# Mutations in a minibinder against arsenite oxidase small subunit

The target is the bacterial arsenite oxidase small subunit.

Target sequence: MPVKVSRRGFIRTSAVAGAVANPMLAKAGMVMADGKHWPSVKAGNINQLSPGKPVSFHYPDAASPAWLLKLSEPAYEGAGSSGDVVAFSGICTHMGCPVAFKDGRFVCPCHLSMFDPARNGVPYQGLASDYLPQIELRIDSAGDIHAERMSGLIWGRTSDAA

Starting binder sequence: PKISEGNGYTLIEYDPQPGKEGLRKFKIIMPDGASAYIVTDRRNVVVYMSEKEPSPELLRAVEDKVEEILREEPHLKLEIINTN

Computed backbone of the complex, before any changes:
Amino acid sequence: MPVKVSRRGFIRTSAVAGAVANPMLAKAGMVMADGKHWPSVKAGNINQLSPGKPVSFHYPDAASPAWLLKLSEPAYEGAGSSGDVVAFSGICTHMGCPVAFKDGRFVCPCHLSMFDPARNGVPYQGLASDYLPQIELRIDSAGDIHAERMSGLIWGRTSDAA
Amino acid sequence: PKISEGNGYTLIEYDPQPGKEGLRKFKIIMPDGASAYIVTDRRNVVVYMSEKEPSPELLRAVEDKVEEILREEPHLKLEIINTN
Repeated sequence: MPVKVSRRGFIRTSAVAGAVANPMLAKAGMVMADGKHWPSVKAGNINQLSPGKPVSFHYPDAASPAWLLKLSEPAYEGAGSSGDVVAFSGICTHMGCPVAFKDGRFVCPCHLSMFDPARNGVPYQGLASDYLPQIELRIDSAGDIHAERMSGLIWGRTSDAA
Repeated sequence: PKISEGNGYTLIEYDPQPGKEGLRKFKIIMPDGASAYIVTDRRNVVVYMSEKEPSPELLRAVEDKVEEILREEPHLKLEIINTN
């Protein structure tokens, strides 16, 4: 039976490198690839998020653009009481172009890679093969949203860590 | 990744991302190069279809894999995302 599209529009809708003090800790994601601990960075506040309107921040450092986003559905490892708050690196995993949020997904303008923010940043179109790195979030009692860790590597980072 | 054959198509199952074992990704590739991705999590089986007018053969291949997934996990809800 052919599958009928019922939710169109775009809800469409991606390793250890450098000097790591303990390879097991880096492999488990407990420290960054260069052996430094993941910083905690305030990305925004839950009361100032609107679904589909991303908020820009930087993580894990000032050279690393990132997006904070509230979705209209629960997301894979989403934060918040409804599991709908996510964050991702803003750097495309194909060639490092900055990604933009458009019509419910991240789009890289360089080669039109697309990533689904509801499903771990999975790439599903274009040239990127690695997931867009998802940033782990914690929301405190004041509603502040803190970036705590990143899964996956930002494009081009391994050489800087060596 | 694990590569296998379905009825008239190639199936790739990707290794999960570290720490993300609850999310599975598949690619269906037809002999003419047309393709679709399928991703499952704990709630949904999601088909990403980039073909504006997918062939009946591609649709059947996608249905074949989705039916297999739903036989294993009948609680998943099917979602199709048209990416074009």

All structures and effects on binding described here are computed predictions, not laboratory measurements.

## p.Glu79Lys

What happens when the charge at position 79, in strand 6 of the starting binder, is reversed?

Result: The mutation is expected to help, and this mutant becomes the running best. Binder Glu79 forms a salt bridge with target Arg119 but sits near the negative charge of target Glu73. Lysine pairs with Glu73 instead, the binder shifts, and its Tyr48 gains a hydrogen bond to target Arg119. Both the relieved repulsion and the new placement may contribute.

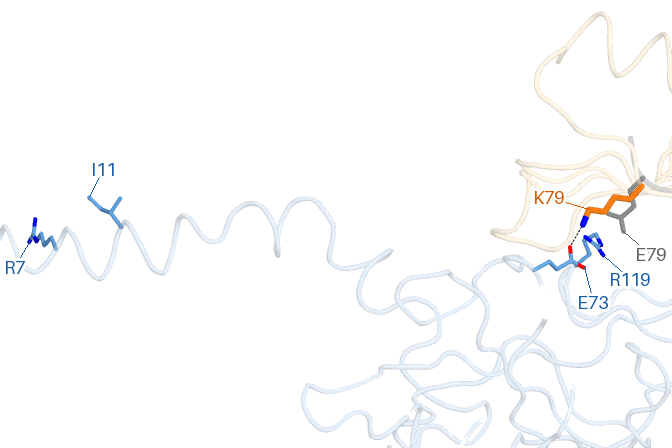
Binder p.Glu79Lys is shown with the old side chain in gray, the new one in orange, and target Arg7, Ile11, Glu73 and Arg119 in blue. Throughout, dashed lines are the polar contacts of just the one model drawn; a bond that most other predictions lack is treated as absent in the text.

## p.Asp41Val

How does valine compare with aspartate at position 41, in binder strand 4?

Result: Valine is expected to help and is carried forward. Aspartate only grazes target Arg119, whereas valine rests against both Arg119 and target Tyr76. A nonpolar side chain probably suits the tyrosine ring and the hydrocarbon part of the arginine. Binder Gln17 and Lys20 also gain hydrogen bonds to target Asn120, and binder Leu23 leaves target Arg119 and Tyr131 for that same asparagine. Binder Lys25 loses its hydrogen bond to the backbone of target Pro123.

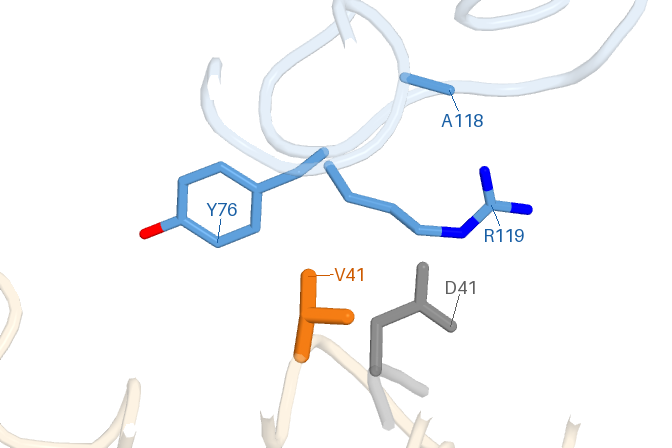
Binder p.Asp41Val is shown with target Tyr76, Ala118 and Arg119.

## p.Tyr48His

What follows if histidine replaces Tyr48 in binder strand 5?

Result: This change is expected to hurt greatly, so tyrosine stays. Tyr48 hydrogen bonds to target Asp116 and lies against that residue and target Val122 and Tyr124. The mutant cannot be placed reliably on the target, leaving its contacts unknown. Histidine is shorter and may be unable to reach the aspartate while covering the neighboring surface.

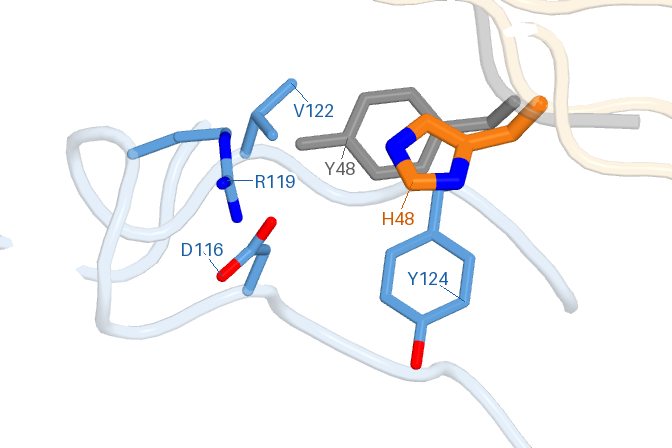
Binder p.Tyr48His is overlaid on the earlier design's pose, with target Asp116, Arg119, Val122 and Tyr124.

## p.Gln17Thr

What is the effect of threonine in place of the binder's loop residue Gln17?

Result: Threonine is expected to hurt severely and is not kept. Glutamine hydrogen bonds to target Asn120 and leans on target Tyr131, while threonine merely brushes target Tyr131 and Gly152. It is still polar, but probably too short for this site. New contacts from binder Tyr14 to target Ser129 and from binder Lys20 to target Ser151 do not compensate.

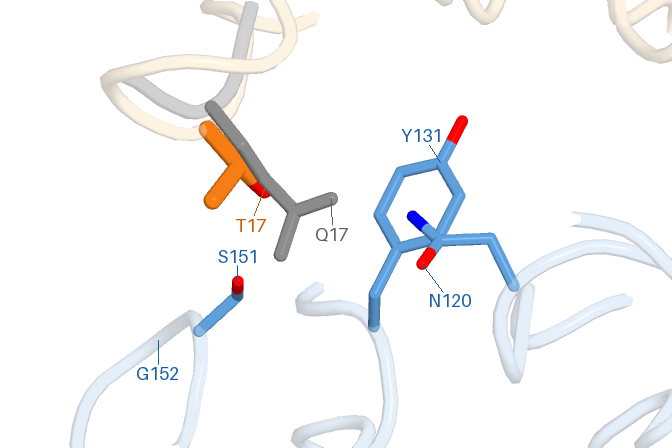
Binder p.Gln17Thr appears beside target Asn120, Tyr131, Ser151 and Gly152.

## p.Tyr37Val

How does the binder fare when Tyr37, in strand 4, becomes valine?

Result: The smaller residue is expected to help, giving a new running best. Valine preserves the contact with target Tyr124, and nearby binder Val39 now meets target Val122. The aromatic ring thus seems unnecessary here. A compact residue well suited to strands may let this part of the sheet settle closer to the target.

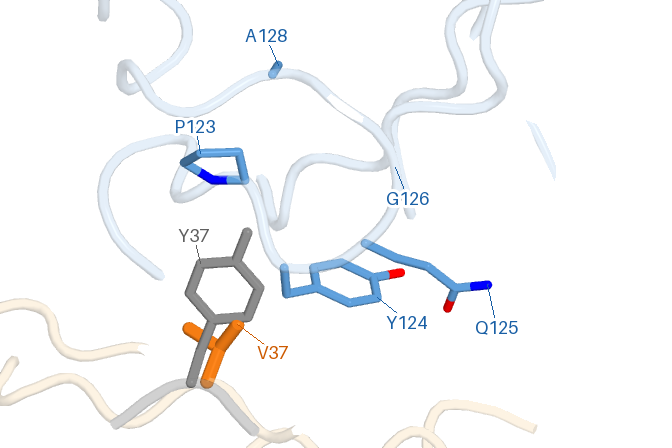
Binder p.Tyr37Val is drawn with target Pro123, Tyr124, Gln125, Gly126 and Ala128.

## p.Leu23Phe

What does phenylalanine do in place of Leu23, in a binder loop?

Result: It is expected to hurt badly, and the running best keeps leucine. Either side chain touches target Tyr76 and Asn120, but with phenylalanine the binder moves. Its Gln17 loses the hydrogen bond to target Asn120, and its Lys20 loses both the contact with target Tyr76 and the salt bridge to target Glu77. Although binder Lys25 regains its bond to the backbone of target Pro123, the bulkier ring appears to displace more valuable neighbors.

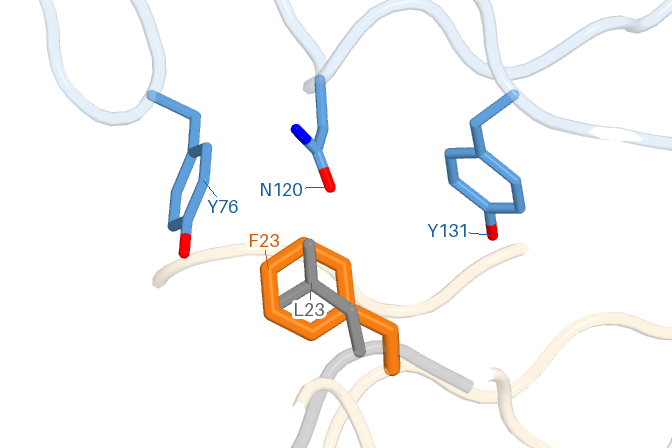
Binder p.Leu23Phe is shown with target Tyr76, Asn120 and Tyr131.

## p.Lys20Met

What happens if the binder's loop residue Lys20 becomes methionine?

Result: The swap is expected to hurt a great deal, so lysine remains. Lys20 lies along target Tyr76 and Asn120, hydrogen bonds to the latter, and forms a salt bridge with target Glu77. The mutant has no dependable predicted arrangement on the target. Methionine is also long and flexible, which suggests that the missing charged tip is what matters.

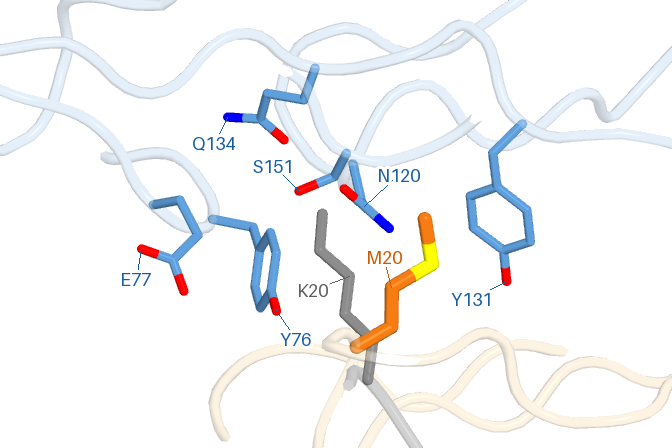
Binder p.Lys20Met appears with target Tyr76, Glu77, Asn120, Tyr131, Gln134 and Ser151.

## p.Lys79Trp

How does tryptophan compare with lysine at position 79, in binder strand 6?

Result: Tryptophan is expected to hurt and is set aside. In the running best, Lys79 no longer pairs with target Glu73 and instead lies near the like charge of target Arg119. Tryptophan removes that possible repulsion, but it finds no consistent partner and the binder shifts. These contacts do not explain the preference for lysine.

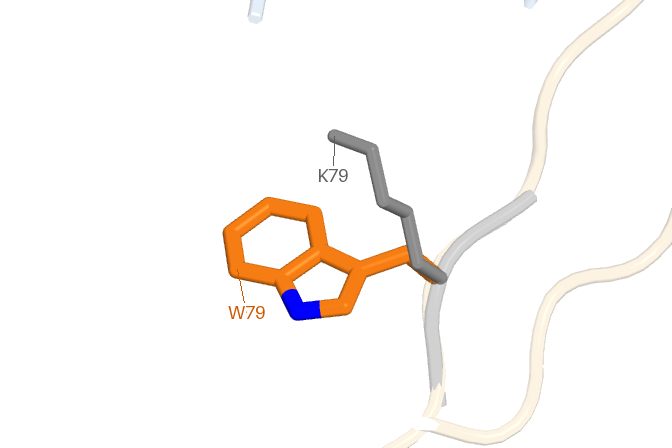
Binder p.Lys79Trp is shown with the old binder overlaid on the new pose and no target residue near enough to draw.

## p.Arg42Met

What comes of exchanging Arg42, in a binder loop, for methionine?

Result: This exchange is expected to help, and it joins the running best. Arginine touches target Pro74, Ala75 and Tyr76. Methionine retains Ala75 and Tyr76, while binder Lys20 gains a hydrogen bond to target Ser151. This largely nonpolar patch gives arginine no salt bridge, so a flexible, uncharged side chain plausibly fits it better.

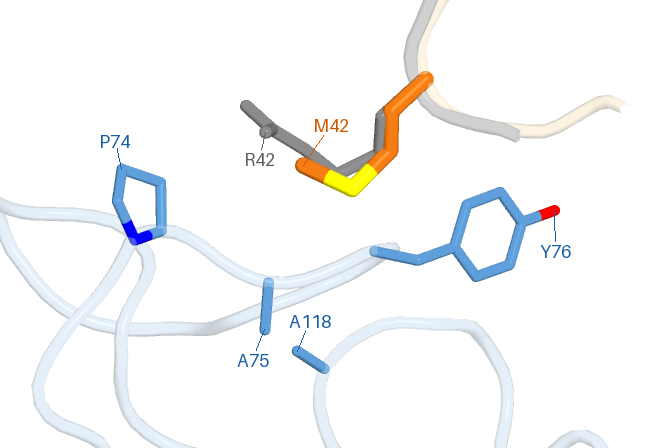
Binder p.Arg42Met is drawn with target Pro74, Ala75, Tyr76 and Ala118.

## p.Met42Phe

What if the same binder loop position holds phenylalanine?

Result: Relative to methionine, which stays, phenylalanine is expected to hurt. The ring meets target Pro74 and Ala75 but gives up target Tyr76. Binder Pro18 loses touch with target Lys27, and binder Lys20 trades its hydrogen bond to target Ser151 for packing against target Asn120. Being nonpolar is apparently not enough, and methionine's flexibility may help it fit against the tyrosine.

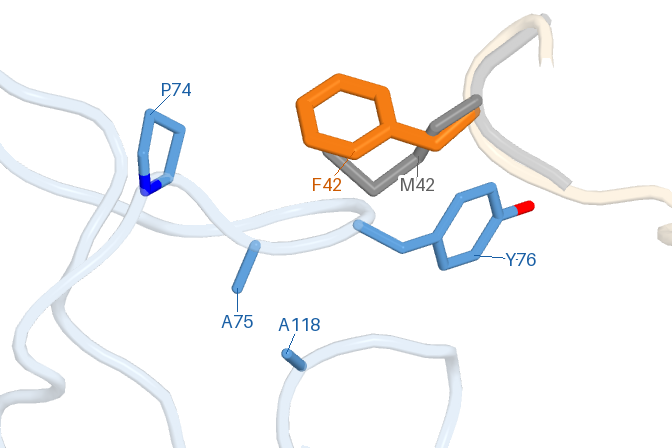
Binder p.Met42Phe is drawn with target Pro74, Ala75, Tyr76 and Ala118.

## p.Val41Glu

How does glutamate perform in place of Val41, in binder strand 4?

Result: The mutation is expected to hurt, so valine is retained. Glutamate forms a salt bridge with target Arg119 but lacks valine's contact with target Tyr76. The binder moves, bringing its Leu23 against target Arg119 and Tyr131. Meanwhile, binder Gln17 loses its hydrogen bond to target Asn120, and binder Tyr14 and Pro18 part from target Ser129 and Lys27, respectively. The new charge pair seems not to repay these losses.

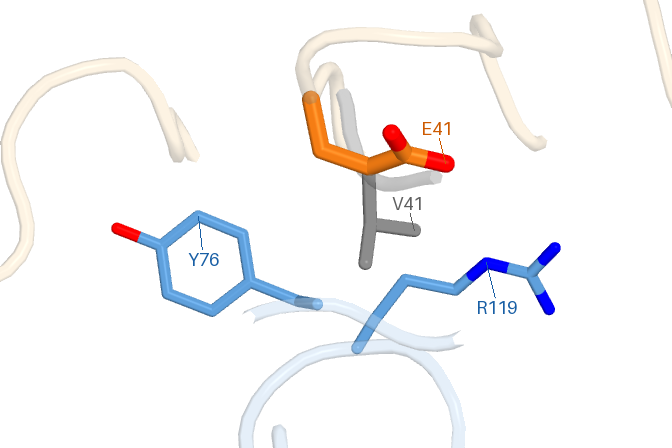
Binder p.Val41Glu is shown with target Tyr76 and Arg119, the old binder overlaid on the new pose.

## p.Tyr14Gln

What is the effect of glutamine at the binder's loop residue Tyr14?

Result: The change is expected to be roughly neutral, and the running best keeps tyrosine. Contact with target Ser129 gives way to a hydrogen bond with target Asp130, and binder Lys25 picks up contacts with target Val122 and Pro123. The gains and losses may simply balance.

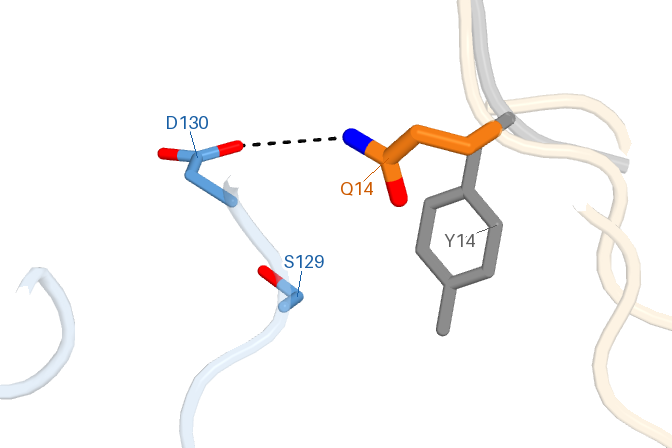
Binder p.Tyr14Gln appears beside target Ser129 and Asp130.

## p.Tyr48Phe

What happens when Tyr48, in binder strand 5, becomes phenylalanine?

Result: Removing the hydroxyl is expected to hurt sharply, so tyrosine stays. The ring still lies against target Asp116, Val122 and Tyr124 but cannot hydrogen bond to the aspartate. The binder shifts, and its Lys20 loses the bond to target Ser151. Together with the histidine mutant, this suggests that the site needs both a ring and a hydrogen bond donor at tyrosine's reach.

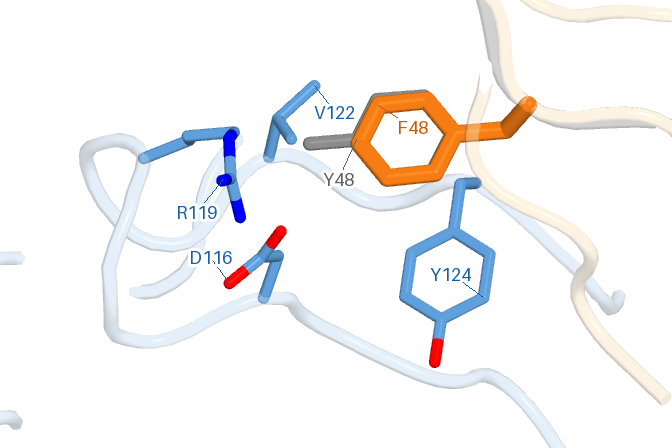
Binder p.Tyr48Phe is shown with target Asp116, Arg119, Val122 and Tyr124.

## p.Gln17His

How does histidine compare with glutamine at binder loop position 17?

Result: Histidine is expected to hurt and is not carried forward. It maintains contact with target Tyr131 but loses the hydrogen bond to target Asn120, and binder Pro18 separates from target Lys27. Threonine also lacks that bond, pointing to its importance. Keeping the tyrosine contact may be why histidine costs less.

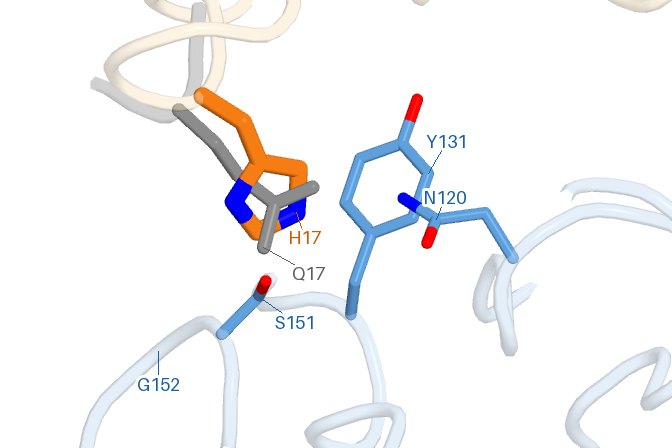
Binder p.Gln17His is drawn with target Asn120, Tyr131, Ser151 and Gly152.

## p.Lys27Leu

What follows when the binder's own Lys27, in strand 3, becomes leucine?

Result: Leucine is expected to hurt greatly, leaving the running best unchanged. The lysine makes only glancing contact with target Gly126, yet the mutant cannot be positioned on the target with any certainty. So faint a contact does not account for an effect this large.

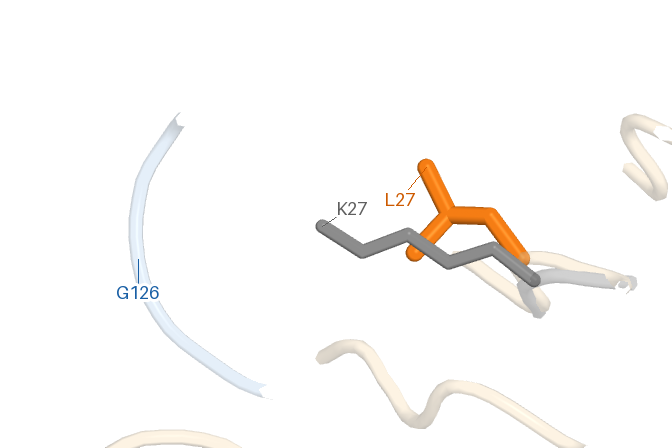
Binder p.Lys27Leu is overlaid on the earlier design's pose, beside target Gly126.

## p.Lys20Ile

How does the binder fare with isoleucine at loop position 20?

Result: This mutation is expected to hurt severely, and lysine is kept. Isoleucine only skims target Tyr76 and Asn120, forfeiting the salt bridge to target Glu77 and the hydrogen bonds to target Asn120 and Ser151. Binder Lys25 moves from target Tyr131 to target Val122 and the Pro123 backbone, while binder Tyr14 and Pro18 lose their contacts with target Ser129 and Lys27. As with methionine, the likely problem is the absence of a charged amine on a long side chain.

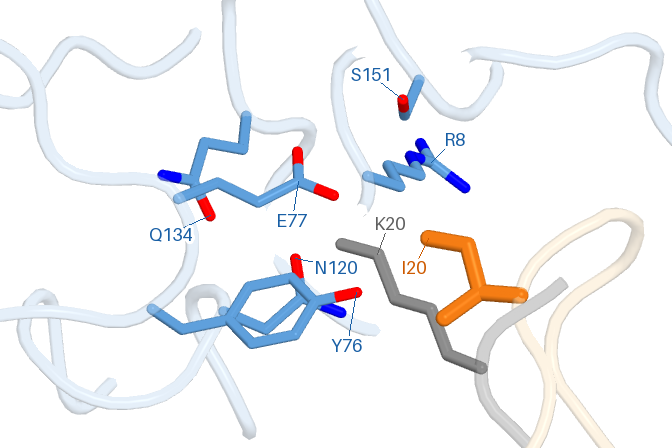
Binder p.Lys20Ile appears with target Arg8, Tyr76, Glu77, Asn120, Gln134 and Ser151.

## The overall best design

The best design carries p.Tyr37Val + p.Asp41Val + p.Arg42Met + p.Glu79Lys. It is predicted to bind far better than the starting binder, and its interface is modelled with confidence.

Final binder sequence: PKISEGNGYTLIEYDPQPGKEGLRKFKIIMPDGASAVIVTVMRNVVVYMSEKEPSPELLRAVEDKVEEILREEPHLKLKIINTN

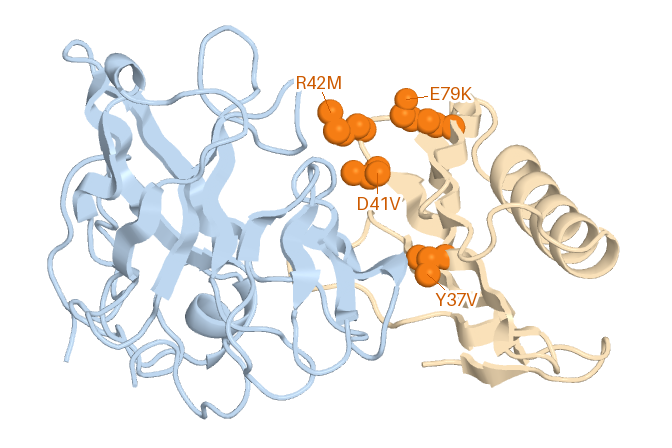
The whole final complex is shown with the target in pale blue, the binder in pale orange, and side chains that differ from the start as orange spheres.

## What this target wants from a binder

The predictions favor precisely placed polar groups. Binder Tyr48 offers its hydroxyl to target Asp116 and its ring to target Val122 and Tyr124. Binder Lys20 reaches target Glu77, Asn120 and Ser151 with its amine, and binder Gln17 bonds to target Asn120 while resting on target Tyr131.

Around these, the predictions favor modest nonpolar side chains on the binder: Val37 against target Tyr124, and Leu23, Val41 and Met42 around target Tyr76. Binder position 14 accepts tyrosine or glutamine. Lysine is preferred at binder positions 27 and 79, although the final contacts do not show why.

The changes to avoid in the binder, according to the predictions, are removing or shortening the polar groups at 17, 20 and 48, placing phenylalanine at 23 or 42, and putting an acidic residue at 41, even one that makes a salt bridge.